# Substitutions at an antibody's interface with a DUF1918 protein

The target was a DUF1918 domain-containing protein, possibly a single domain of it. Its site consisted of several strands and adjoining loops, approached by an antibody Fv.

Target sequence: MEAVELKQTIQLAVGDTLVSATGSVYEITKLARVGRGIRVHYVTEAGHAGRFTAAPDAVTRVRRSGSLQAA

Starting Fv: VH: QVQLQQSGPRLVRPSQTLSLTCAISGDSISLLFAAWSWIRQSPSRGLEWLGRTYYSSRWYNDYAVSVKSRITVNPDTSRNQFTLQLNSVTPEDTALYYCARVDLDFPSMSPSPVDYWGQGTLVTVSS VL: QSALTQPASVSGSPGQSITISCTGTSSDIGSHNYVNWYQQHPDKAPKVLLYEVSKRLSGVSSRFSGSKSGNTASLTISGLQAEDQADYHCSSYASDGSLVFGGGTKLTVL

All structures and binding effects described here came from computer prediction, not from experiments. Numbering runs sequentially along each chain. Antibody residues are marked heavy or light, and all other numbered residues belong to the target. Each variant was made from, and compared with, the best design so far, called the template.

## Variant 1

The heavy chain received isoleucine in place of heavy Leu32 and valine in place of heavy Ser56. The leucine had touched target Phe52, Ala54, Ala58 and Thr60, and the two residues had made backbone hydrogen bonds with Val59 and Ala55, respectively.

Predicted affinity rose, and both substitutions were kept. The backbone bonds persisted, while isoleucine packed against Phe52 and Thr60. Its branched shape may have fitted better, although this comparison could not separate the two changes.

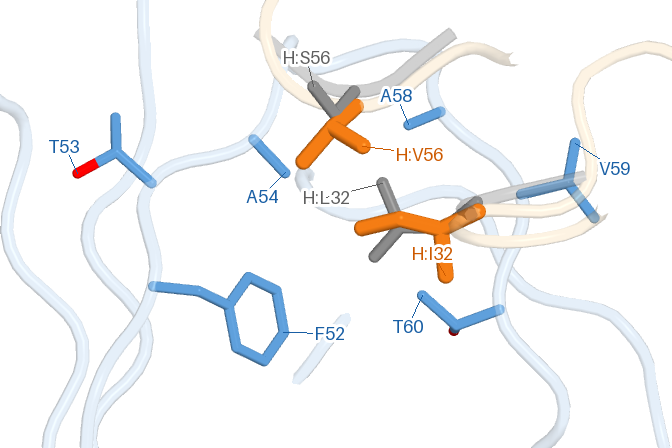
Heavy Leu32 to isoleucine and heavy Ser56 to valine near Phe52 and Thr60, with old side chains gray, new ones orange and target residues blue. The close-ups each come from a single predicted structure, whose polar contacts are dashed; some don't hold up in repeat predictions, and the text doesn't count them.

## Variant 2

This variant carried glutamate in place of heavy Leu31, threonine in place of heavy Val56 and tyrosine in place of heavy Ser112. The leucine had contacted target Val59, Thr60 and Arg61, the valine's backbone had bonded to Ala55, and the serine had grazed Thr22.

Computed binding went down sharply, and the complex could not be modelled reliably. Placing a charge against nonpolar Val59 was one possible cause.

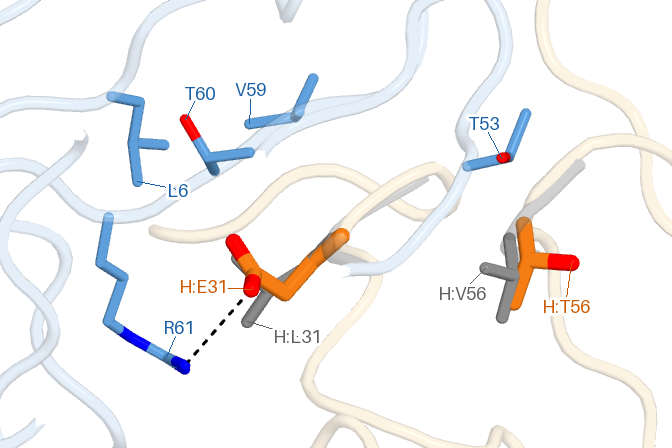
Heavy Leu31 to glutamate and heavy Val56 to threonine, with target Thr53, Val59 and Arg61.

## Variant 3

Arginine was introduced in place of heavy Ser28, and aspartate in place of heavy Leu31. Both old residues had rested on target Val59, with the leucine also reaching Thr60 and Arg61.

The variant was expected to be a much weaker binder. Arginine still met Val59, but aspartate touched only Arg61. The nearby opposite charge apparently did not compensate for lost hydrophobic packing.

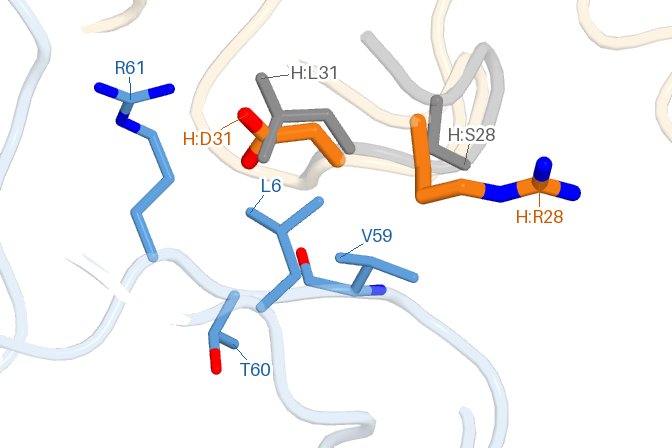
Heavy Ser28 to arginine and heavy Leu31 to aspartate, beside target Val59, Thr60 and Arg61.

## Variant 4

Aspartates stood in place of heavy Ser28 and heavy Leu31, both neighbors of target Val59, and phenylalanine in place of heavy Tyr55. The tyrosine had lain against Ala55, Asp57 and Ala58 and hydrogen-bonded to Asp57.

Predicted affinity fell steeply, and no dependable binding arrangement emerged. Losing leucine's nonpolar surface or tyrosine's hydroxyl could have contributed.

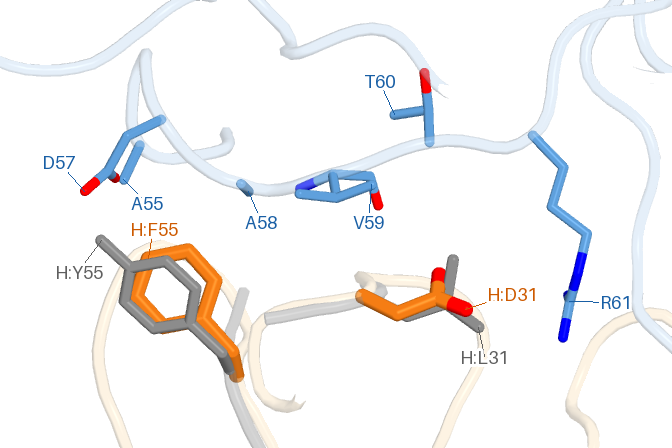
Heavy Tyr55 to phenylalanine and heavy Leu31 to aspartate, overlaid on the template's pose near target Asp57 and Val59.

## Variant 5

The sole substitution was tryptophan in place of heavy Phe106, which had touched target Tyr26, Tyr42 and Phe52 and hydrogen-bonded through its backbone to Tyr26.

Computed binding was essentially unchanged, so the template stayed. Tryptophan preserved those contacts and added Leu18 and Ser20, while heavy Pro107 lost Tyr26. This aromatic patch seemed to accommodate a larger ring without rewarding it.

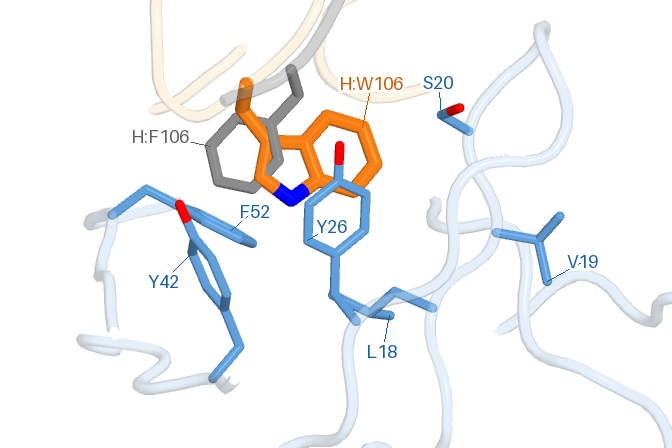
Heavy Phe106 to tryptophan among target Leu18, Tyr26, Tyr42 and Phe52.

## Variant 6

Proline in place of heavy Ser57 was paired with tryptophan in place of heavy Arg101. The serine had brushed target Thr53, Ala54 and Ala55, and the arginine had sat near the similarly charged Arg61.

The pair was expected to reduce affinity greatly, and the antibody's placement became uncertain. Any relief of repulsion may have been outweighed by proline's backbone constraint or tryptophan's bulk.

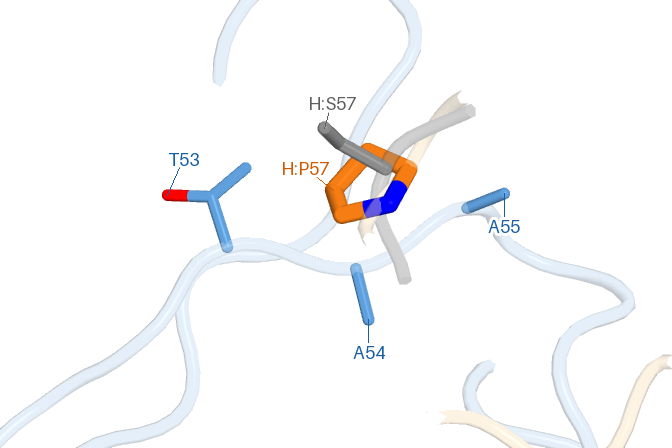
Heavy Ser57 to proline, overlaid on the template's pose beside target Thr53, Ala54 and Ala55.

## Variant 7

This variant combined leucine in place of heavy Val56, glutamine in place of heavy Asp103 and serine in place of light Leu57. The valine's backbone had bonded to target Ala55, the aspartate had touched Ala21, and the light residue had lacked a consistent contact.

Computed binding went up, and all three entered the template. The new leucine kept the backbone bond and reached Phe52, while glutamine remained against Ala21. Heavy Phe33 exchanged Phe52 for Ser20 and Tyr26. Leucine's longer nonpolar reach plausibly helped, but its contribution was not isolated.

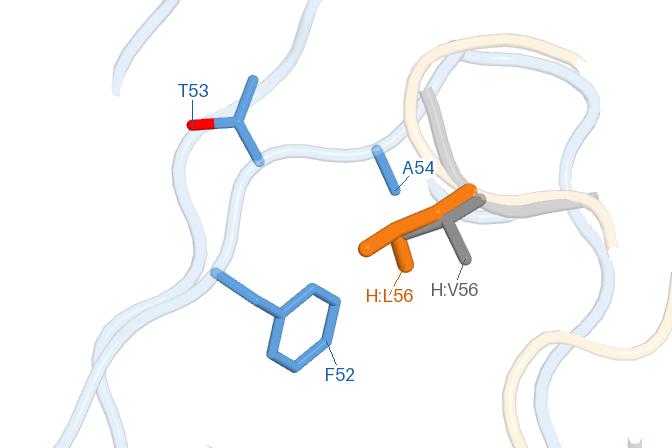
Heavy Val56 to leucine, with target Phe52, Thr53 and Ala54.

## Variant 8

Threonine was placed in the heavy chain in place of heavy Ser30, whose backbone had hydrogen-bonded to that of target Val59.

The substitution was expected to enhance affinity and was carried forward. The contacts were unchanged and offered no explanation, though threonine's branching may have steadied the loop.

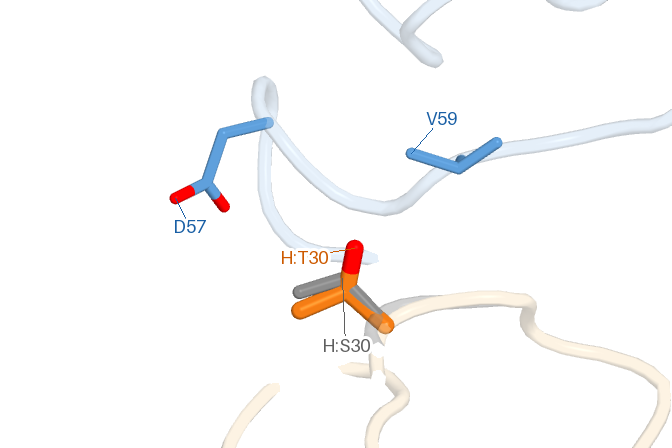
Heavy Ser30 to threonine near target Asp57 and Val59.

## Variant 9

Glutamine appeared in place of heavy Ser57, which had touched target Thr53, and leucine in place of heavy Gln103, which in this template both contacted Ala21 and hydrogen-bonded to its backbone.

Predicted affinity fell. Both packing contacts survived, but leucine's side chain could not supply the hydrogen bond, a possible reason for the decline. Heavy Asp105 also lost its bond to Tyr26.

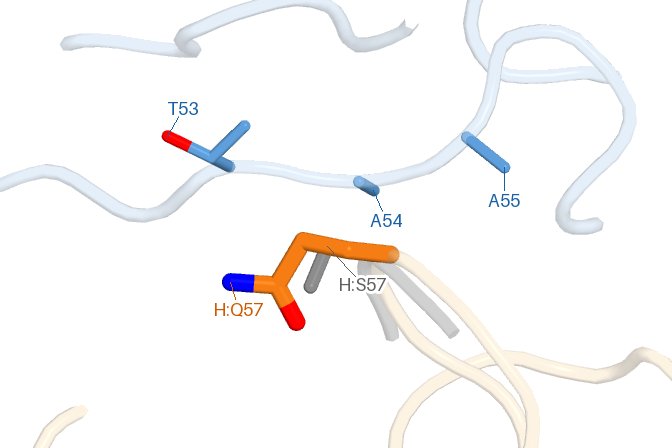
Heavy Ser57 to glutamine beside target Thr53, Ala54 and Ala55.

## Variant 10

Leucine returned in place of heavy Ile32, then in contact with target Phe52, Ala58 and Thr60.

This variant was expected to be a weaker binder. Leucine added Ala54 to those contacts, but neighboring heavy Leu31 lost Thr60. Because leucine and isoleucine are isomers, this isolated change suggested that shape mattered more here than touching additional residues.

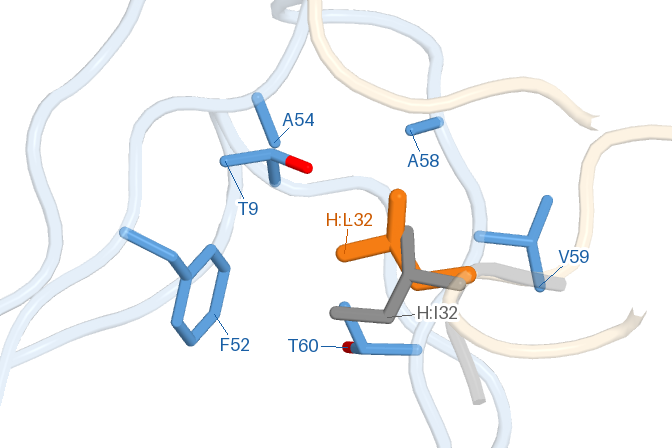
Heavy Ile32 to leucine among target Phe52, Ala54, Ala58 and Thr60.

## Variant 11

The substitutions were serine in place of heavy Thr30, threonine in place of heavy Ile32 and leucine in place of heavy Phe33. The first two positions had bonded to the backbone of target Val59, and the phenylalanine had covered Leu18, Val19, Ser20 and Tyr26.

Computed binding went down markedly, leaving no trustworthy model of the complex. Reduced nonpolar surface and the reversal of Variant 8 probably both contributed.

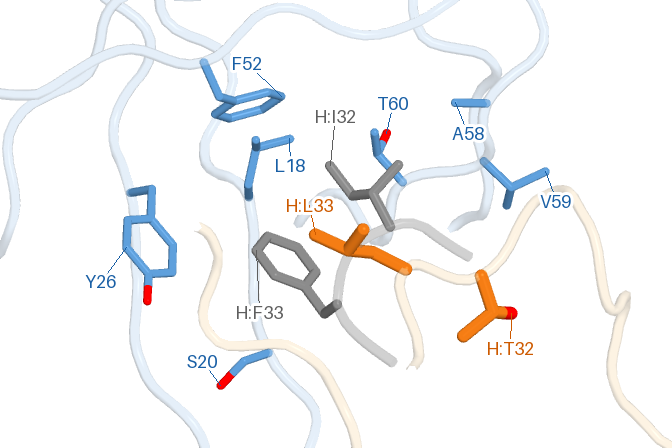
Heavy Phe33 to leucine and heavy Ile32 to threonine, overlaid on the template's pose near target Tyr26 and Phe52.

## Variant 12

Glutamate in place of heavy Asp105 accompanied leucine in place of heavy Pro113. The aspartate had hydrogen-bonded to target Tyr26, and the proline had rested against Thr22.

Predicted affinity rose, making this the new template. Leucine retained the Thr22 contact, whereas glutamate only skimmed Thr22, Ser24 and Tyr26. These contacts did not explain the gain; removing proline may have let the loop settle differently.

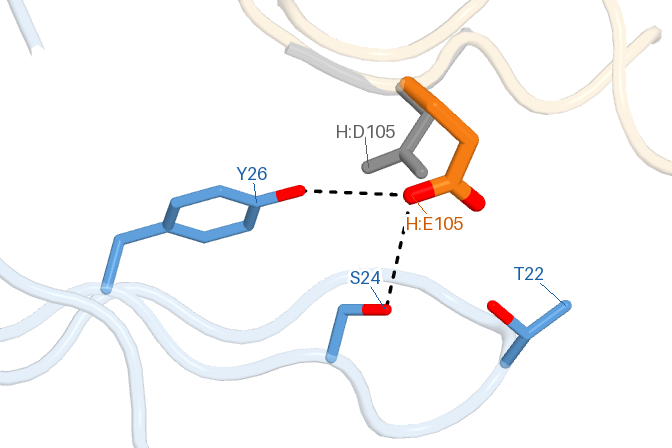
Heavy Asp105 to glutamate, with target Thr22, Ser24 and Tyr26.

## Variant 13

Glutamine was introduced in place of heavy Ile32, which had packed against target Phe52 and Thr60.

A large fall in predicted affinity followed. Glutamine kept the backbone bond to Val59, touched Ala58 and Val59, and hydrogen-bonded to Thr9, but left Phe52 and Thr60. The new polar bond seemed a poor exchange for hydrophobic packing.

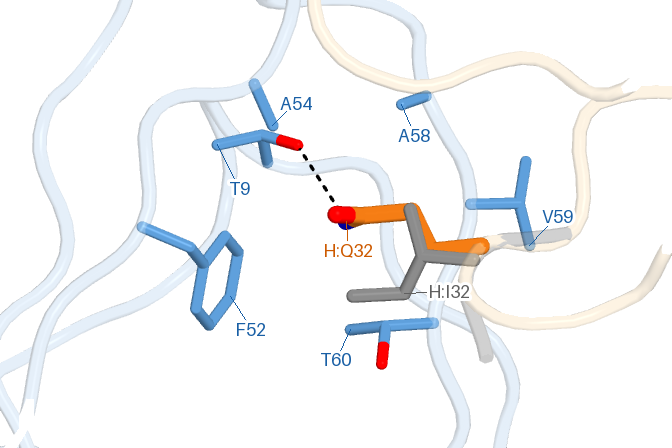
Heavy Ile32 to glutamine near target Thr9, Phe52 and Thr60.

## Variant 14

This variant had histidine in place of heavy Leu31 and leucine in place of heavy Tyr55. The old leucine had spanned target Val59 to Arg61, and the tyrosine had engaged Ala55, Asp57 and Ala58.

Together they were expected to reduce affinity severely. Histidine retained only Arg61, the new leucine retained only Ala58, and the Asp57 hydrogen bond disappeared. Poorer coverage at either position could have been responsible.

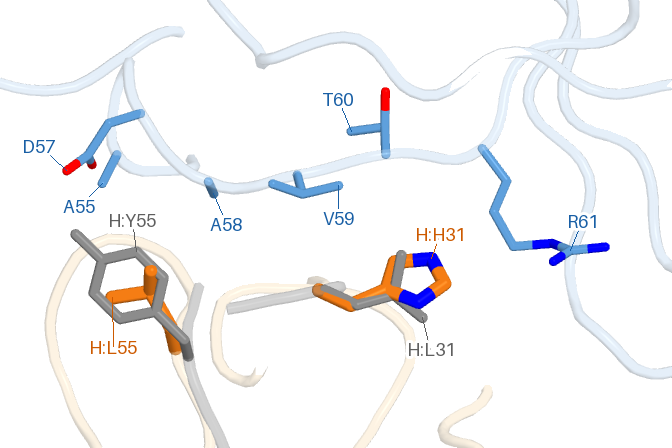
Heavy Tyr55 to leucine and heavy Leu31 to histidine, with target Asp57, Ala58 and Arg61.

## Variant 15

Threonine stood alone in place of heavy Ile32, the packing partner of target Phe52 and Thr60.

Computed binding went far down. Threonine touched Ala58, Val59 and Thr60 and added a hydrogen bond to the Val59 backbone, but missed Phe52. Since both side chains branch at the beta carbon, branching without enough nonpolar bulk appeared insufficient.

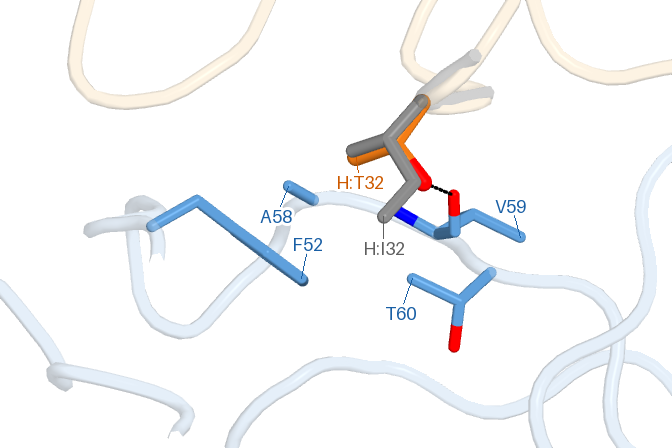
Heavy Ile32 to threonine among target Phe52, Ala58, Val59 and Thr60.

## Variant 16

Prolines were put in place of heavy Ile32, which had touched target Phe52 and Thr60 and bonded to Val59, and heavy Ser57, which had touched Thr53.

The result was expected to be a far weaker binder, and its orientation was unresolved. Proline restricts the backbone and lacks an amide hydrogen, so it may have disrupted either loop.

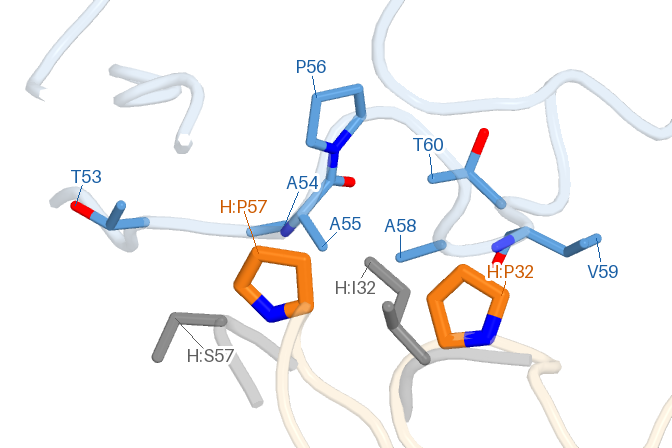
Heavy Ile32 and heavy Ser57 to prolines, overlaid on the template's pose near target Thr53 and Val59.

## Variant 17

Isoleucine in place of heavy Leu31 was combined with aspartate in place of heavy Ile32. Between them, the old residues had covered target Phe52, Val59, Thr60 and Arg61.

Predicted affinity fell greatly, with no reliable bound structure. The cost of burying a carboxylate near Phe52 was a likely cause, though the neighboring substitution could have added to it.

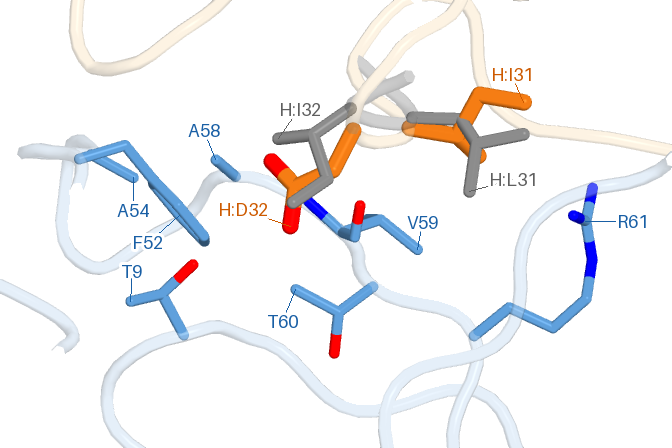
Heavy Ile32 to aspartate and heavy Leu31 to isoleucine, overlaid on the template's pose near target Phe52, Thr60 and Arg61.

## The resulting design and the target's preferences

Variant 12 was the best overall and was expected to be a much stronger binder than the starting Fv. Its heavy chain had gained Thr30, Ile32, Leu56, Gln103, Glu105 and Leu113, and its light chain Ser57.

Final Fv: VH: QVQLQQSGPRLVRPSQTLSLTCAISGDSITLIFAAWSWIRQSPSRGLEWLGRTYYLSRWYNDYAVSVKSRITVNPDTSRNQFTLQLNSVTPEDTALYYCARVQLEFPSMSPSLVDYWGQGTLVTVSS VL: QSALTQPASVSGSPGQSITISCTGTSSDIGSHNYVNWYQQHPDKAPKVLLYEVSKRSSGVSSRFSGSKSGNTASLTISGLQAEDQADYHCSSYASDGSLVFGGGTKLTVL

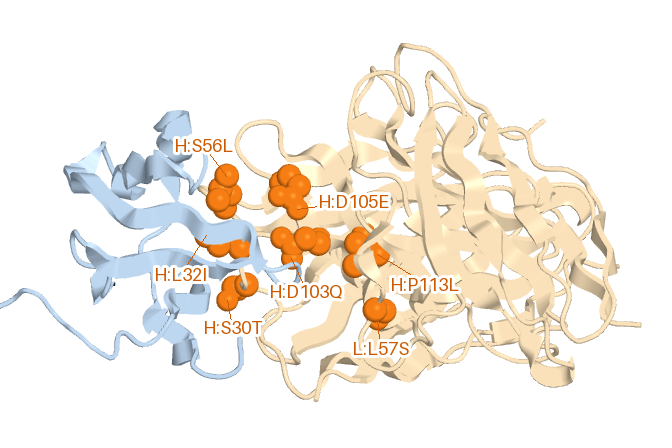
The final complex, with the target pale blue, the antibody pale orange and side chains changed from the start as orange spheres.

The predictions favored an interface carried by the heavy chain, with backbone hydrogen bonds from heavy positions 30 and 32 to target Val59 and from heavy 56 to Ala55. The clearest preferences were threonine over serine at heavy 30 and isoleucine at heavy 32, against Phe52 and Thr60.

Evidence from combined substitutions was less direct. It favored leucine at heavy 31 along Val59 to Arg61, phenylalanine at heavy 33, tyrosine at heavy 55 bonding to Asp57, leucine at heavy 56 reaching Phe52, and glutamine at heavy 103 bonding to Ala21. Heavy 106 accepted either phenylalanine or tryptophan.

The predictions argued against polar or charged residues at heavy 31 and 32 and, less certainly, proline at heavy 32 or 57. At heavy 32 especially, an extra hydrogen bond did not make up for losing a well-fitted nonpolar side chain.